# Designing a minibinder for a type I restriction enzyme R protein domain

A tyrosine projects from one helix of this target, with a lysine toward one end of that helix and a glutamate and histidine toward the other. An arginine-bearing strand runs nearby. The target is an Enterobacterales protein containing a type I restriction enzyme R protein N-terminal domain, and the binder is a helical protein of 75 residues. All structures and outcomes here are computed, and none is measured.

Target sequence: MNENIFISKLETAINGITHPRFYESERGYQGALVSELNKILPDLELNGAIVEQEYQKRIEQHGIRIRPDIIIHVPFDSNNHNSRSEGNFIAIELKLGSNLTEKQAVADYYSLALMCEHLSYPFALFIVINGSSTYFEKYSGPHKDKIKAYIINLIDGVVDFRKTENP

Starting binder: DDDDDDDDEADLIKLFRLLDAYRDYNSSDADDDADYAAASAGGGSRFTDADLDELIKLMKKQFKKLEKRRRRRHQ

Each mutant is compared with the parent, the best design up to that point.

## Helices 1 and 3 across the site

The first mutant combines L19K and D53P. Binder L19 grazes target I64, R65 and S111, while D53 forms a salt bridge with target K103. The mutant ranks far lower, with no reliable pose. Lysine puts a charge beside a hydrophobic residue and an arginine, and proline removes an ion pair and may kink helix 3. Either could be responsible.

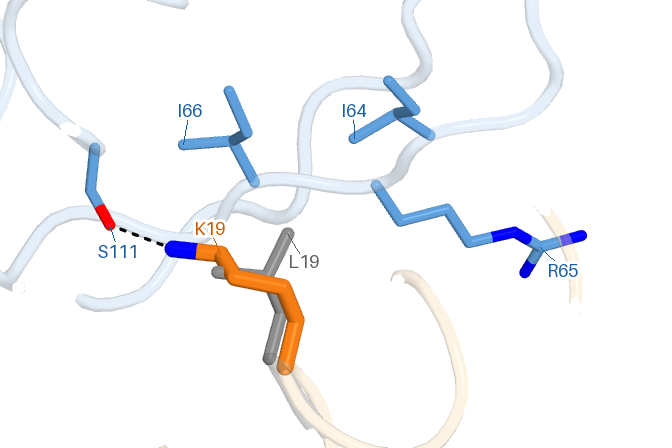
L19K near target I64, R65, I66 and S111, with the old side chain gray, the new one orange and target residues blue. Dashes in these pictures mark polar contacts in a single prediction; the description keeps to bonds found in a majority of the models.

Next come F16Y and F63Y. Binder F16 rests on target R65, and F63 sits among target Y110, A113, L114, E117 and P142. Predicted binding is much weaker, and the binder cannot be placed confidently. Each change adds only a hydroxyl, so at least one site may lack room or a hydrogen-bond partner for it.

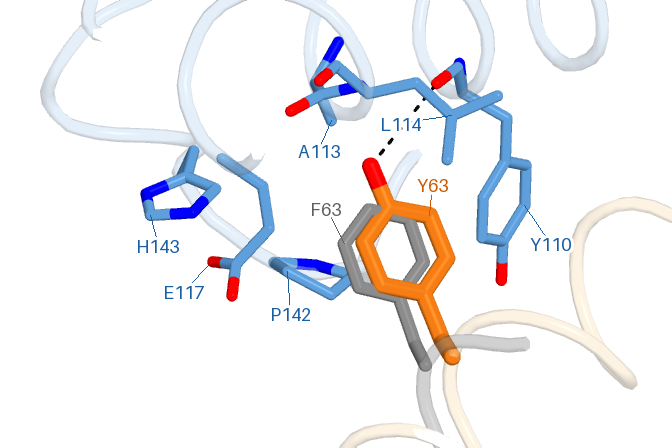
F63Y among target Y110, A113, L114, E117 and P142.

Y25F and S27L alter the rim: binder Y25 brushes target Q104, and S27 has no lasting contact. The ranking is about the same, and neither change is kept. F25 still brushes Q104, L27 skims target R27, and the backbone of binder D29 gains a hydrogen bond to target N99. These peripheral contacts seem to count for little.

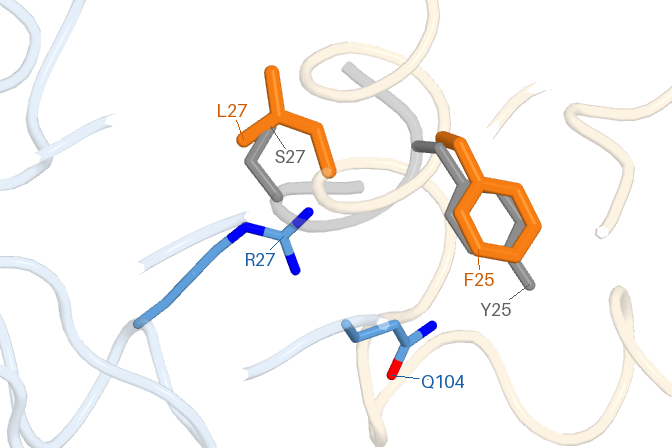
S27L and Y25F beside target R27 and Q104.

F16Y returns with L52Q, replacing the ring on target R65 and a leucine that lies against target K103 and Q104. The pair is predicted to diminish binding greatly, leaving no trustworthy pose. Tyrosine 16 is suspect because both mutants carrying it fall sharply, but it is never tested alone, and glutamine may also spoil the nonpolar packing at 52.

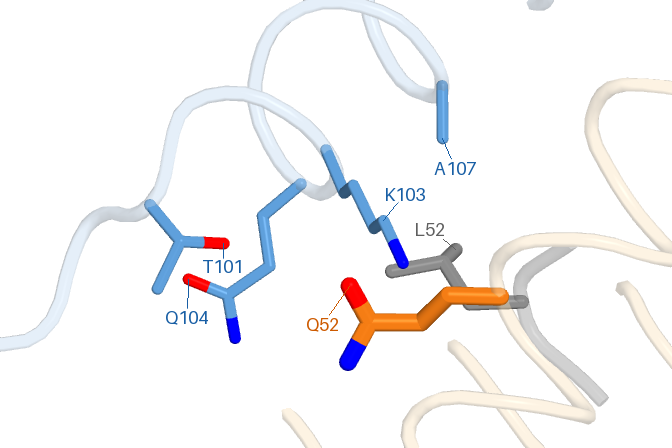
L52Q near target T101, K103, Q104 and A107.

## The target strand and the far end of helix 3

R23Q is paired with Q62H. Binder R23 packs against target R67, hydrogen-bonds to its backbone and makes a salt bridge with target E93, whereas Q62 has no steady partner. Predicted binding is stronger, and this mutant becomes the parent. Q23 gives up E93 but bonds to the backbone of both R65 and R67 and contacts I66. Binder H62 meets target H62 and hydrogen-bonds to target H118, while binder D20 gains a salt bridge with R65. Binder L12 and I56 lose contact with target I64 and Y110, respectively. A neutral amide that both donates and accepts hydrogen bonds plausibly suits an exposed strand flanked by arginines, though the histidine may contribute as much.

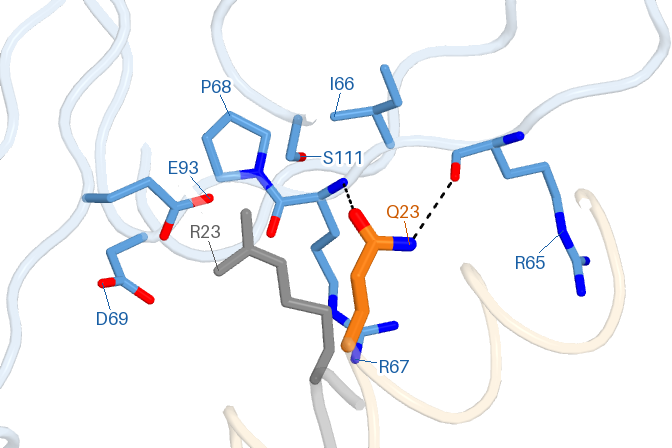
R23Q beside target R65, I66, R67 and E93.

D53A and F63M remove the binder's D53 salt bridge to target K103 and the ring set between target Y110 and P142. This mutant ranks lower. A53 holds no contact, and M63 keeps A113, L114, E117 and P142 but misses Y110. Binder I56 regains Y110, and binder D32 loses a salt bridge with target R27. The missing charge at 53, the missing ring at 63, or both probably explain the decline.

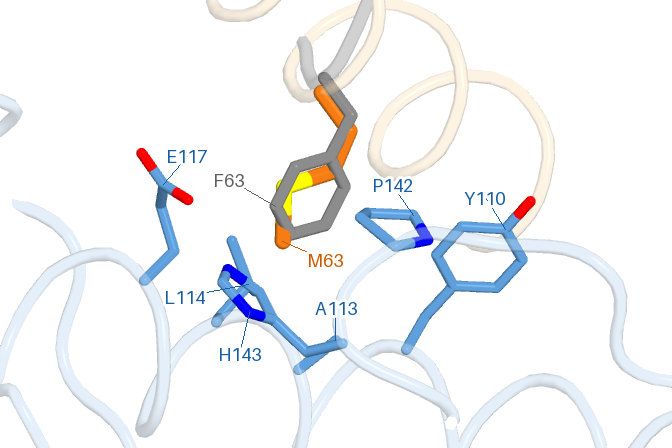
F63M among target Y110, A113, L114, E117 and P142.

Q23D and L66F replace the glutamine along target R65, I66 and R67 and the leucine against target E117 and H118. Predicted binding is far weaker. D23 holds R67 but loses I66 and the R65 backbone, and the binder's D20 salt bridge disappears. F66 trades E117 for target H62, keeping H118. Aspartate cannot donate a side-chain hydrogen bond and may be repelled by target E93, while phenylalanine may be too bulky for the leucine's place.

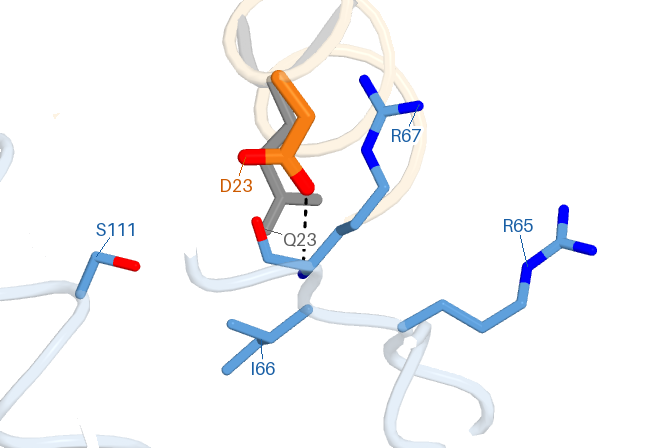
Q23D beside target R65, I66 and R67.

F16H and D20P both change partners of target R65, one packing against it and the other pairing with its charge. The ranking holds roughly level, so the parent stays. H16 moves onto target G63 and I64 and hydrogen-bonds to the backbone of target H62 and G63. P20 only grazes R65, and binder Q23 loses its bond to that residue's backbone. Either the R65 contacts are dispensable or the new histidine contacts offset their loss.

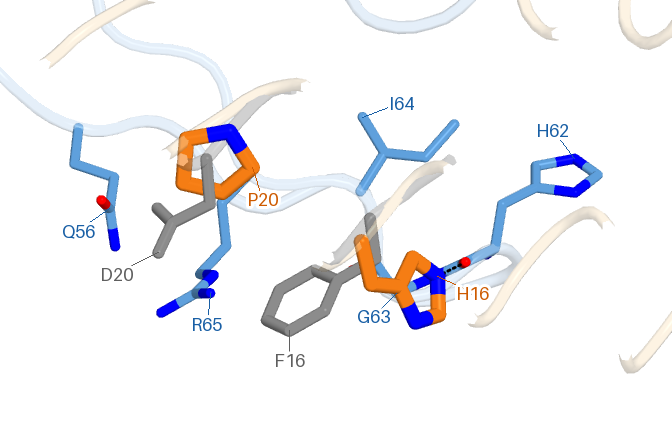
F16H and D20P near target H62, G63, I64 and R65.

Q23I and L66Q swap polar and nonpolar character at the residue bonded to the target strand and the one resting on target E117 and H118. Together they are predicted to diminish binding. I23 merely packs against R67, with no hydrogen bonds, and Q66 retains only H118. Binder I56 again picks up target Y110, and D32 lets go of target R27. As with Q23D and L66F, contact with target I66 and E117 is lost, which suggests that glutamine at 23, leucine at 66 or both fit particularly well.

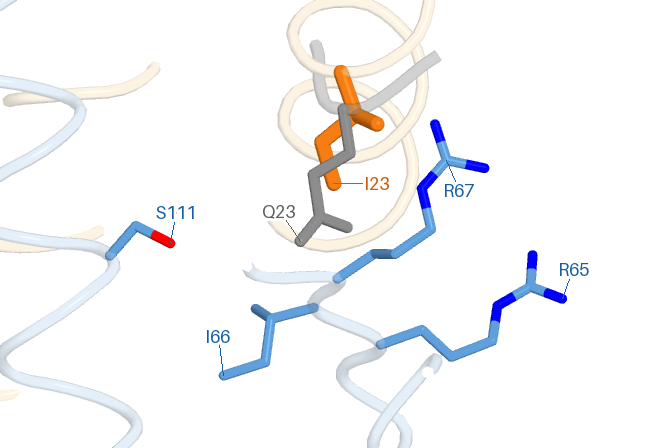
Q23I beside target R65, I66 and R67.

## Helix 1 and the rim of the site

F16I comes with D29R. Binder F16 lies on target R65, and D29 makes only glancing contact with target R27. The changes are predicted to boost binding, and both pass into the new parent. I16 settles against target G63 and I64, binder L12 recovers I64, and R29 hydrogen-bonds to target N99. The backbones of binder S27 and A30 gain hydrogen bonds to target R27 and E26, respectively, although the D32 salt bridge to R27 is lost. Like histidine, isoleucine is smaller than phenylalanine and reaches G63 and I64, and its nonpolar surface may suit them better. The arginine's long reach could equally account for the gain.

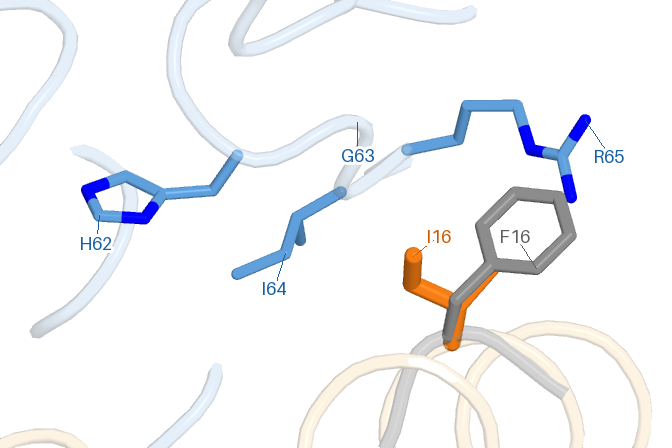
F16I near target H62, G63, I64 and R65.

The next changes are S27Q and R69K. Binder S27 bonds to target R27 through its own backbone, and R69 just reaches target H62. Predicted binding is essentially unchanged, and the parent stands. Q27 hydrogen-bonds to target R67, K69 has no stable contact, and binder A30 and A34 lose backbone bonds to target E24, E26 and R27. This edge appears to accept alternative polar arrangements.

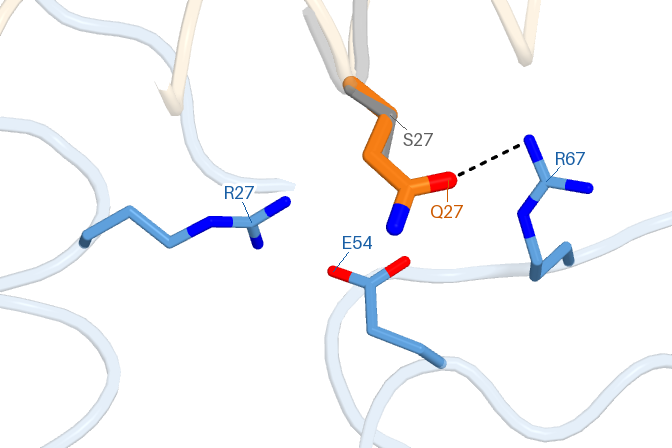
S27Q near target R27, E54 and R67.

## Helix 3 beside target K103

D32Q and L52V change a binder loop residue that skims target E24, S25, E26 and L96, and the leucine on target K103 and Q104. The mutant ranks about level and is not kept. Q32 stays marginal, V52 touches only K103, and binder D49 loses its K103 salt bridge. New contacts from binder S27 to target R27 and from I56 to Y110 may compensate.

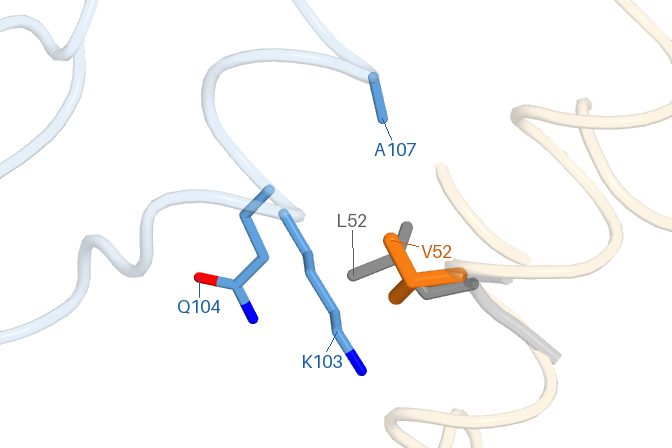
L52V beside target K103, Q104 and A107.

L52V is then combined with S40L, again shortening the leucine on target K103 and Q104 while changing a helix 2 serine with no regular contact. The ranking again changes little, leaving the parent in place. L40 finds no partner, V52 reaches both K103 and Q104, and I56 gains Y110 as D49 releases K103. Position 52 evidently tolerates a smaller nonpolar residue.

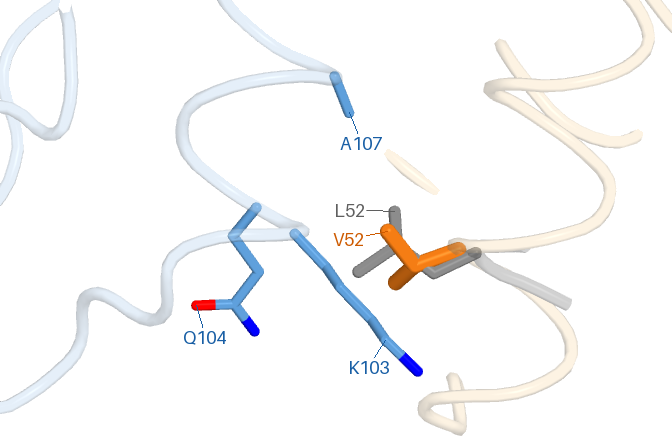
L52V against target K103, Q104 and A107.

## Binder surfaces away from the target

K14R and K57D affect lysines in helices 1 and 3 that have no sustained target contact. Predicted binding is much the same, and neither is retained. The replacements also stay clear, which probably explains why even a charge reversal goes unnoticed.

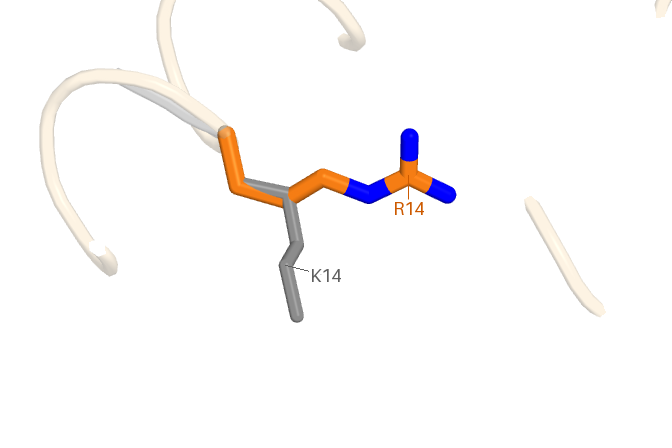
K14R, with no target residue close enough to draw.

D8H and I13K alter helix 1 residues that likewise lack steady partners. The mutant ranks alongside the parent without replacing it. Neither new side chain engages the target, so the added positive charge seems to have nothing to act on.

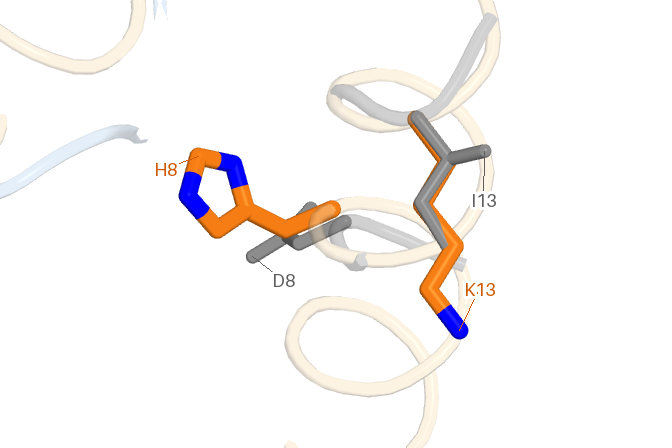
D8H and I13K, with no target residue in range.

D6A is tried with K14R, both at positions without stable target contacts. The ranking barely moves, and the parent remains. A6 and R14 stay unengaged, consistent with their lying outside the interface.

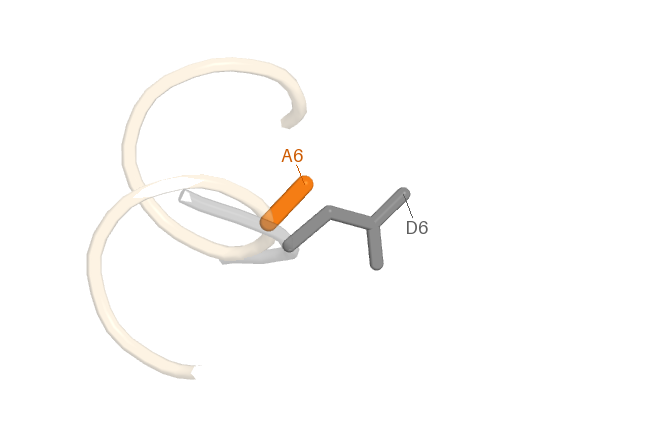
D6A, with no target residue nearby to show.

## What the target asks of a binder

The best design carries F16I, R23Q, D29R and Q62H. It ranks far higher than the start and has a confidently predicted interface.

Final binder: DDDDDDDDEADLIKLIRLLDAYQDYNSSRADDDADYAAASAGGGSRFTDADLDELIKLMKKHFKKLEKRRRRRHQ

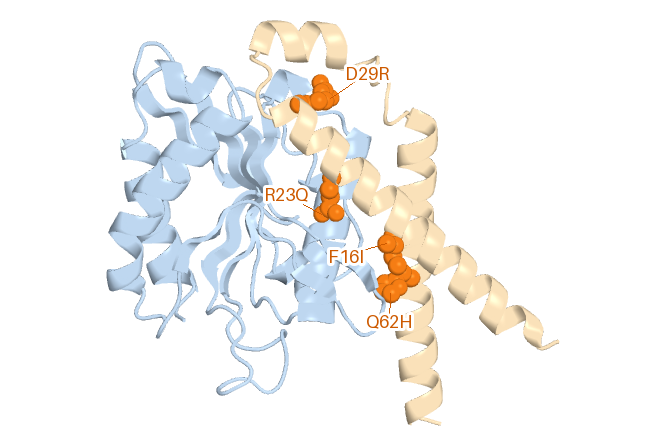
The whole final complex, with the target pale blue, the binder pale orange and side chains that differ from the start as orange spheres.

Along the target strand, the predictions favor compact nonpolar residues at binder 12 and 16 against I64, and a glutamine at 23 that bonds to the R65 and R67 backbone. Binder D20 and D24 pair with those arginines, though D20 appears replaceable. Binder Y22 hydrogen-bonds to target Q104 and D108 but is untested, and R29 reaches target N99.

Along the target helix, they favor acidic residues near K103, especially binder D53, and a nonpolar stripe of L52 or V52, I56, M59, F63 and L66. Binder F63 covers the patch around target Y110 and L114, while binder H62 and R70 provide polar contacts to target H118 and E117.

The predictions argue against tyrosine at 16 or 63, lysine at 19, aspartate or isoleucine at 23, glutamine at 52, proline or alanine at 53, methionine at 63, and phenylalanine or glutamine at 66. Every change is tested in a pair, so these preferences and cautions are inferences about individual residues. The changes tried at binder 6, 8, 13, 14, 40 and 57 leave predicted binding largely untouched.